# Nanobody mutants against holo-[acyl-carrier-protein] synthase

Target, holo-[acyl-carrier-protein] synthase from Salmonella enteritidis PT4: MAILGLGTDIVEIARIEAVISRSGERLARRVLSDNEWAIWETHQQPVRFLAKRFAVKEAAAKAFGTGIRNGLAFNQFEVFNDELGKPRLRLWGEALTLAEKLGVAHMHVTLADERHYACATVILES

Starting nanobody (numbered sequentially, not by an antibody scheme): AVQLQASGGGFVQPGGSLRLSCAASGFTFSNYYMNWFRQAPGKEREFVSEISPGGSLTYYADSVKGRFTISRDNSKNTVYLQMNSLRAEDTATYYCAKVDRYGSPRDDYAYWGQGTQVTVSS

The predicted pose of the binder on its target:
């Protein structure tokens, strides 16, 4: 077992709010998986929800080391909480293919936020 | 129509092992994450394990990590749960589920079959 990658990202929540104000749902469509979108549409704190998801997915992209290229998109990464409220990551499409190619067997996610920022860390493990 | 049939449950003493199987039909099995969950009498459903479409990524609830192993055989359209070091607390009806990619609430995807009973007692 080995760590294959690690990434962290910090997102300013006001920045996300500004993007939504300027372009509506466009960012959410690019960032959220279909399952996340269904939650986001009725979420009581949609800006914070999106900011947290964006932070996790940026951290994941850094952990993979490839950026968003070669058919990768943030909506192929899906963040959800398990029954204990712990964040987890599920992959679809080209993101899943990449993880399989790299030999990723487990993914670890942590997420923290405060009034102004969301911070996430992702570890990829064989 | 989607059909999921879990089997392999039974009575076992604490410390014992069982292997559950879930035969799937009615969808392209190899395209979907598959889950196991369980429900004991008087308790809410509990997530147990999840496996990626290709079988390479797995996730386990903390309560079963190190004791249970999920696997799949896409040529047989079957997902498995190897349960080792069984405890009384593992007594439940075990269900398998297909994870939908589009818009489904968790509760809707969790019931696609009858489940299989696992009873752990001395």
């Amino acid at each position: 077992m080995a760590i294959l990658g690690l990434g962290t990202d910090i997102v300013e929540i006001a920045r996300i709010e500004a993007v939504i104000s300027r372009s509506g749902e466009r960012l959410a469509r690019r960032v959220l998986s279909d399952n996340e979108w269904a939650i986001w549409e009725t979420h009581q704190q949609p800006v914070r929800f999106l900011a947290k998801r964006f932070a996790v997915k940026e951290a994941a992209a850094k952990a993979f080391g490839t950026g968003i290229r070669n058919g990768l998109a943030f909506n192929q990464f899906e963040v959800f909480n398990d029954e204990l409220g712990k964040p987890r990551l599920r992959l679809w499409g080209e993101a899943l293919t990449l993880a399989e190619k790299l030999g990723v067997a487990h993914m670890h996610v942590t997420l923290a936020d405060e009034r102004h920022y969301a911070c996430a860390t992702v570890i990829l493990e064989s | 129509a989607v059909q999921l049939q879990a089997s392999g449950g039974g009575f076992v003493q604490p410390g014992g092992s069982l292997r559950l199987s879930c035969a799937a039909s009615g969808f392209t099995f190899s395209n979907y994450y598959m889950n196991w969950f369980r429900q004991a009498p008087g308790k809410e459903r509990e997530f147990v394990s999840e496996i990626s479409p290709g079988g390479s990524l797995t996730y386990y609830a903390d309560s079963v990590k190190g004791r249970f192993t999920i696997s799949r055989d896409n040529s047989k359209n079957t997902v498995y749960l190897q349960m080792n070091s069984l405890r009384a607390e593992d007594t439940a009806t075990y269900y398998c589920a297909k994870v939908d990619r589009y818009g489904s609430p968790r509760d809707d995807y969790a019931y696609w079959g009858q489940g299989t009973q696992v009873t752990v007692s001395s």

All structures and outcomes here are computed rather than measured, and real binding may differ.

## CDR2 and the target's Glu100 to Met107 stretch

Problem: Is the binder mutation Ser56Ile expected to enhance or reduce affinity?

Solution: It is expected to reduce it, so the starting design stays. In CDR2, Ser56 only grazes target Glu100, Val104 and Ala105, whereas isoleucine rests against target Glu100 and Gly103. Binder Ser52 and Gly54 gain hydrogen bonds to target Glu100, while binder Gly103 loses its backbone bond to target Asn35. These contacts do not clearly explain the decline.

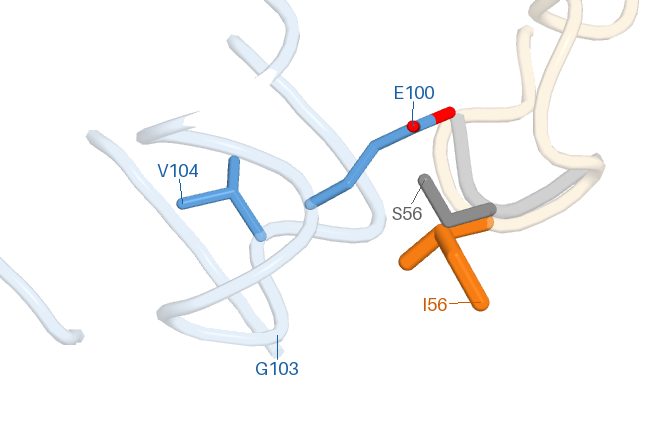
Ser56Ile, with the old side chain gray, the new one orange, and target Glu100, Gly103 and Val104 blue. The close-ups each come from a single predicted structure, whose polar contacts are dashed; some don't hold up in repeat predictions, and the text doesn't count them.

Problem: Does Ser56Ile+Leu57Ile+Asp100Gln strengthen or weaken the modelled complex?

Solution: It does neither, and is not kept. Both isoleucines lean on target Glu100, with binder position 57 giving up target Val104 but retaining Met107. In CDR3, Gln100 bonds to target Asn35 as aspartate does, through the backbone, which needs no particular side chain.

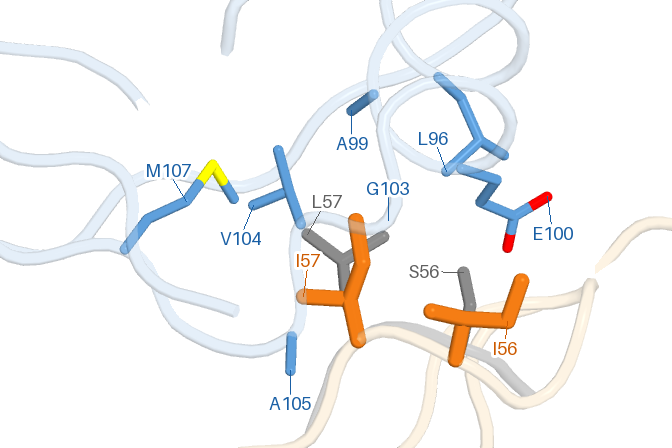
Ser56Ile+Leu57Ile beside target Glu100, Val104 and Met107.

Problem: Is Thr58His predicted to make the binder stick better?

Solution: No, predicted binding stays roughly where it was, and the starting design remains. Either residue uses its backbone to bond with target Ala105 and His106, which may explain the tolerance. Binder Pro105 gains contact with target Ala38, while binder Val99 and Gly103 lose their links to target Arg90 and Asn35.

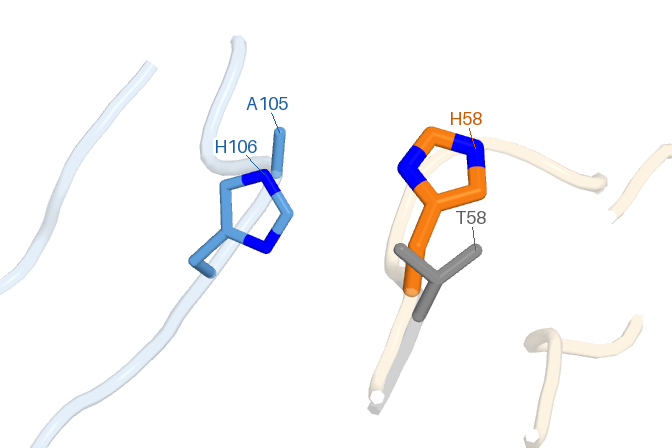
Thr58His beside target Ala105 and His106.

Problem: Is Ser56Ile+Thr58His+Ala110Tyr a favourable change for predicted binding?

Solution: Yes, it is favourable, and this mutant becomes the best design so far. Ile56 settles against target Glu100 and Gly103, and binder Ser52 and Gly54 again bond to that glutamate. His58 keeps the backbone pairing with target Ala105. In CDR3, Tyr110 just reaches target Arg90, where alanine makes no lasting contact. Binder Asp62 loses its salt bridge to target Lys86. Neither CDR2 mutation helps alone and the tyrosine is not tested alone, so the credit belongs to the combination.

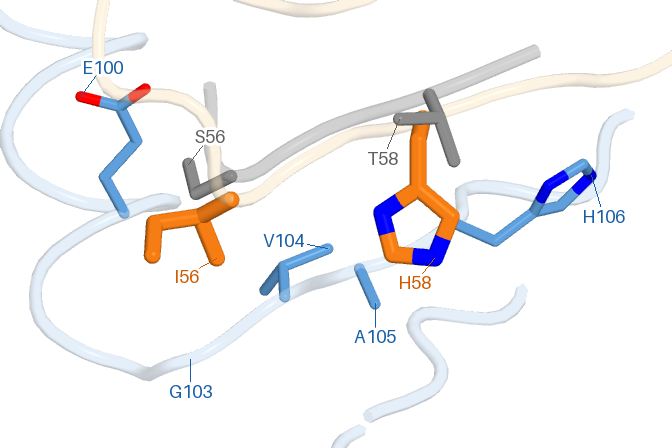
Ser56Ile+Thr58His beside target Glu100, Gly103, Ala105 and His106.

Problem: Is Leu57Ile bad news for predicted binding?

Solution: Yes, it is bad news, and leucine stays. Leu57 lies against target Val104, Ala105 and Met107; isoleucine exchanges the first two for Glu100. Branching nearer the backbone may fit this patch less well, although the earlier mutant containing Ile57 comes out even. Binder Glu46 and Arg106 also approach like charges, target Glu83 and Arg90 respectively.

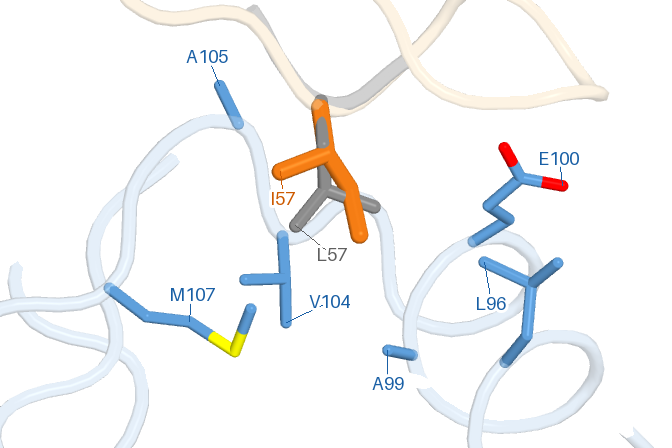
Leu57Ile among target Glu100, Val104, Ala105 and Met107.

## Side chains along CDR3 and CDR2

Problem: Is Tyr102Asn expected to raise or lower affinity?

Solution: It is expected to do neither, so tyrosine is retained. Both CDR3 residues merely brush target Asp34 and Asn35, suggesting that the aromatic ring contributes little here.

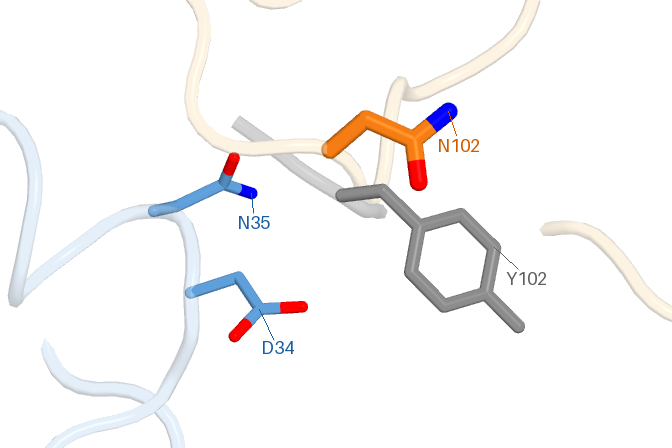
Tyr102Asn beside target Asp34 and Asn35.

Problem: Does Ile56Ser+Leu57Tyr+Arg101Ser strengthen or weaken the predicted complex?

Solution: It weakens it greatly and is dropped. Beforehand, Ile56 and Leu57 cover target Glu100, Gly103, Val104, Ala105 and Met107, while CDR3's Arg101 rests on target Trp92. The mutant cannot be placed reliably on the target, so its contacts offer no explanation and no single mutation can be blamed.

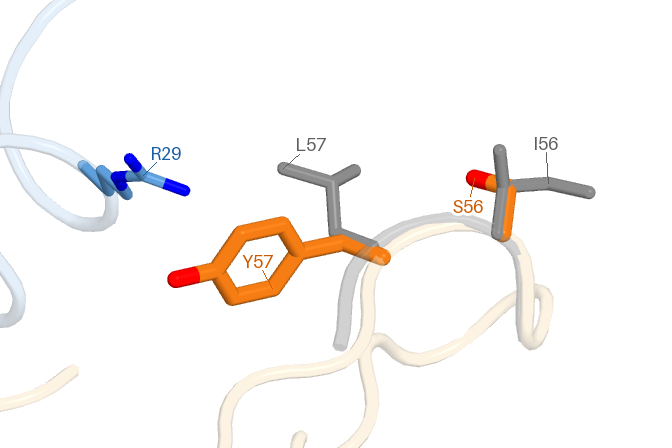
Ile56Ser+Leu57Tyr with target Arg29, the earlier binder superimposed on the mutant's pose.

Problem: Does Leu57Met make the binder stick better in the model?

Solution: No, modelled binding is about the same, and leucine stays. Methionine retains target Val104 and Ala105 but not Met107. The hydrogen bond to target Asn35 passes from binder Gly103 to Ser104. A flexible hydrophobic side chain seems an adequate substitute for leucine.

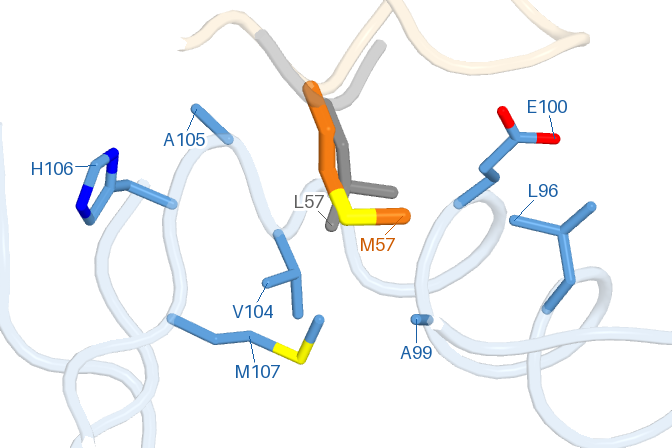
Leu57Met among target Val104, Ala105 and Met107.

Problem: Is Ser52Gly predicted to be favourable for binding?

Solution: Yes, and it joins the best design so far. In CDR2, Ser52 hydrogen-bonds to target Glu100, whereas glycine has no stable contact, so the contacts do not account for the gain. Glycine's small size and backbone freedom may let the loop sit more comfortably.

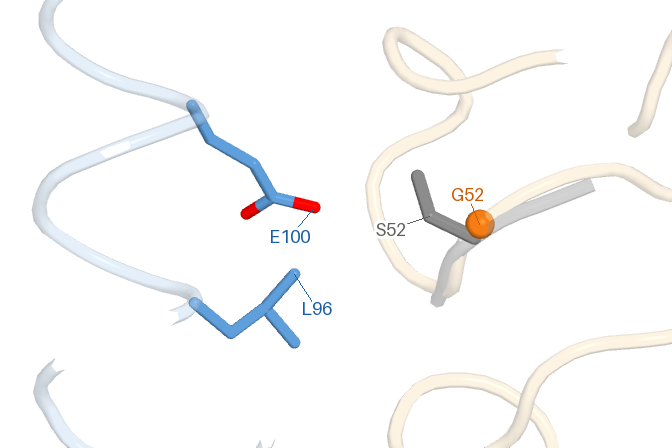
Ser52Gly near target Leu96 and Glu100.

## The loops facing target Asn35, Trp92 and Ala105

Problem: Is Ile56Ser+His58Thr+Arg101Thr bad news for computed binding?

Solution: Yes, very bad news, and it is not carried forward. In the best design so far, Ile56 contacts target Glu100 and Gly103, His58 bonds to target Ala105 and His106, and Arg101 lies on target Trp92. No trustworthy arrangement emerges for the mutant, leaving the cause unresolved.

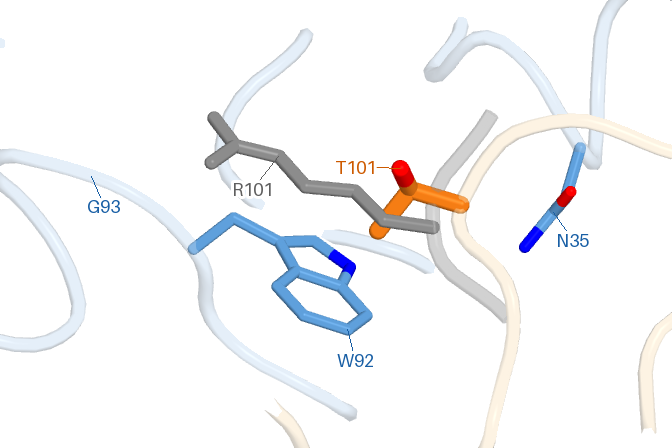
Arg101Thr near target Asn35, Trp92 and Gly93.

Problem: Is Ile56Arg+His58Thr+Arg101Thr expected to be affinity-enhancing or affinity-reducing?

Solution: It is expected to be strongly reducing, and is set aside. Arg56 lies along target Gly103, Val104 and Ala105, leaving Glu100 rather than pairing with its charge. Thr58 keeps the backbone bonds, and Thr101 touches target Asn35 as well as Trp92. Binder Tyr59 trades target His106 and Met107 for Asp82, and binder Asp100 loses its bond to target Asn35. These losses may outweigh gains such as the restored salt bridge from binder Asp62 to target Lys86.

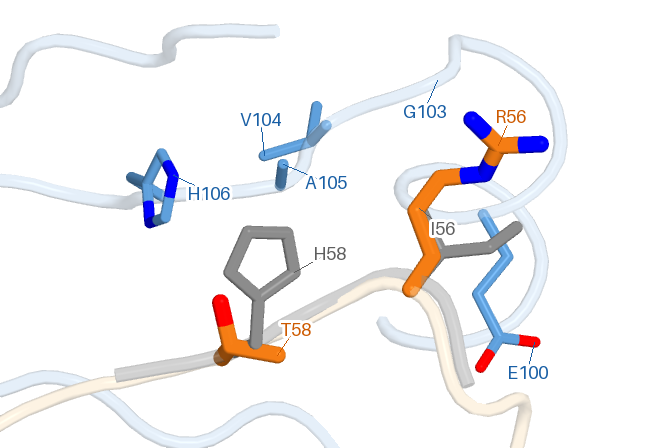
Ile56Arg+His58Thr beside target Glu100, Gly103, Val104, Ala105 and His106.

Problem: Does Ile56Arg+His58Ile+Arg101Pro tighten or loosen the modelled complex?

Solution: It loosens it considerably and is not kept. Arg56 bonds to the backbone of target Gly103 but leaves Glu100. Ile58 preserves the backbone bonds, and Pro101 still meets target Trp92. CDR3 gains contacts with target Asn35, Ile39 and Thr42, while binder Leu57 and Tyr59 lose their packing against target Met107 and His106. A disturbed CDR2 fit is one possible cause.

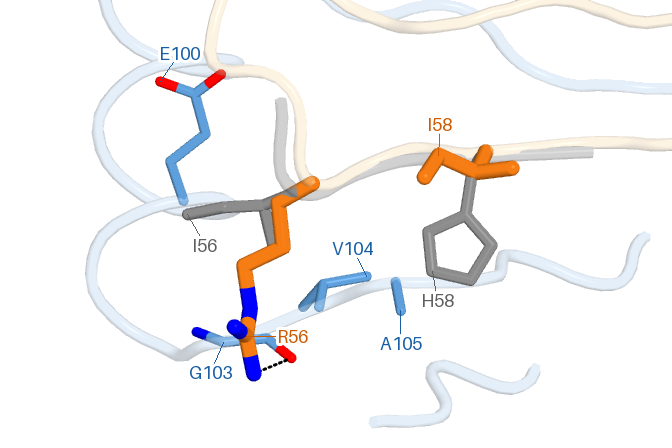
Ile56Arg+His58Ile beside target Glu100, Gly103, Val104 and Ala105.

Problem: Is Asp100Gln expected to help the binder stick to the target?

Solution: Yes, it slightly improves predicted binding and enters the best design so far. The backbone bond to target Asn35 is unchanged, so the contacts give no reason. Removing a negative charge in the neighbourhood of target Asp34 might help a little, although the earlier combination containing Gln100 shows no net gain.

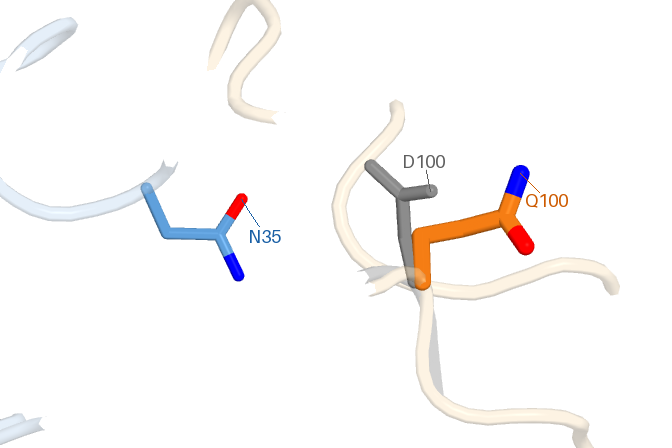
Asp100Gln beside target Asn35.

Problem: Is Ile56Ser+His58Thr+Arg101Pro a favourable change for modelled binding?

Solution: No, it is highly unfavourable and is discarded. Ser56 only skims the surface where isoleucine sits firmly, while Thr58 keeps the pairing with target Ala105. Pro101 retains arginine's contacts with target Asn35 and Trp92, but binder Tyr32 loses that tryptophan and binder Tyr59 loses target His106. Poorer packing at both patches may be responsible, despite new CDR3 contacts with target Asn35, Ile39 and Thr42.

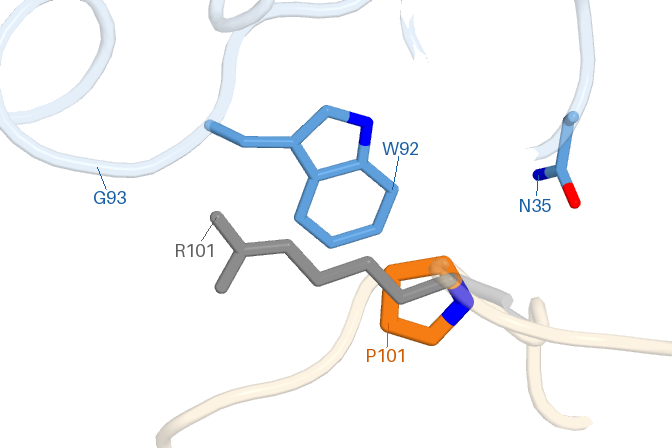
Arg101Pro near target Asn35, Trp92 and Gly93.

Problem: Is Leu57Tyr+Arg101Thr+Tyr110Leu bad news for expected affinity?

Solution: Yes, expected affinity falls sharply, and the mutant is not kept. The bulkier Tyr57 leaves target Val104 and Ala105, contacts His106 and Met107, and bonds to Arg88. It may displace binder Tyr59, which loses target His106 and Met107. Thr101 keeps target Trp92 but loses the bond to Asn35, and Leu110, lacking a hydroxyl, loses the bond to target Arg90. Their individual effects cannot be separated.

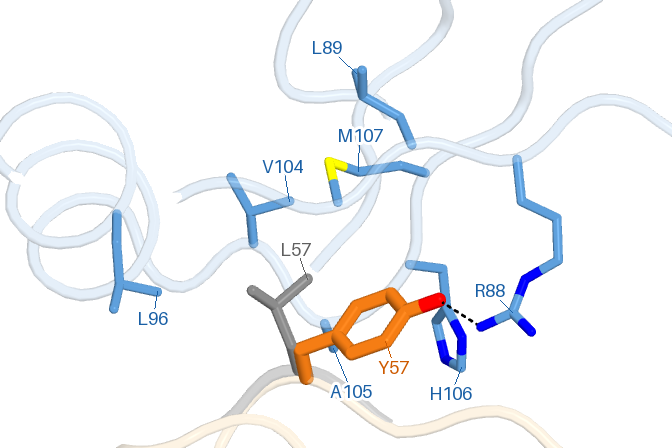
Leu57Tyr among target Arg88, Val104, Ala105, His106 and Met107.

## The whole interface

The best design overall carries Ser52Gly+Ser56Ile+Thr58His+Asp100Gln+Ala110Tyr. It is predicted to bind far better than the start, with a confidently modelled interface.

Final sequence: AVQLQASGGGFVQPGGSLRLSCAASGFTFSNYYMNWFRQAPGKEREFVSEIGPGGILHYYADSVKGRFTISRDNSKNTVYLQMNSLRAEDTATYYCAKVQRYGSPRDDYYYWGQGTQVTVSS

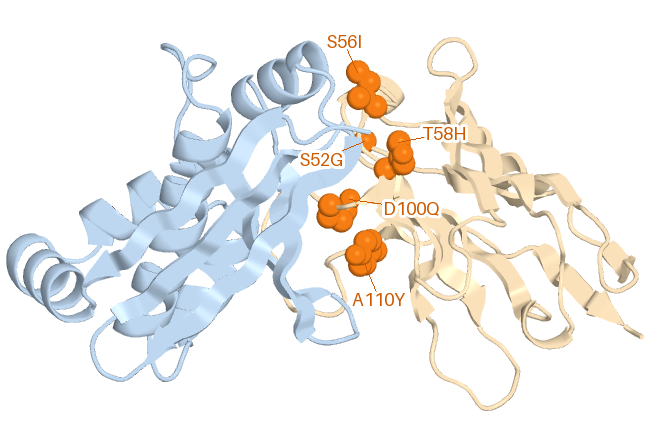
The final complex, with the target pale blue, the binder pale orange and side chains that differ from the start as orange spheres.

The predictions favour a CDR2 fitted closely along target Glu100 to Met107. That means glycine at binder position 52, leucine or methionine at 57, and backbone pairing from 58 to target Ala105. Ile56 is favoured in the company of His58 and Tyr110, but not alone. Binder Tyr59 extends this patch to target Arg88, His106 and Met107.

Around target Arg90 and Trp92, the favoured design places binder Tyr32, Tyr33, Val99, Arg101 and Tyr110, while acidic binder Glu50 pairs with target Arg88 and Arg90. Of these binder positions, only 101 and 110 are varied. CDR3 holds target Asn35 mainly through its backbone, with glutamine slightly preferred at binder position 100 and either tyrosine or asparagine tolerated at 102.

The predictions argue against isoleucine at binder position 57 and against combinations that pull binder Tyr59 off target His106. They also favour keeping Arg101, whose long, positively charged side chain suits a tryptophan ring: every mutant replacing it fares far worse, though always with other mutations present.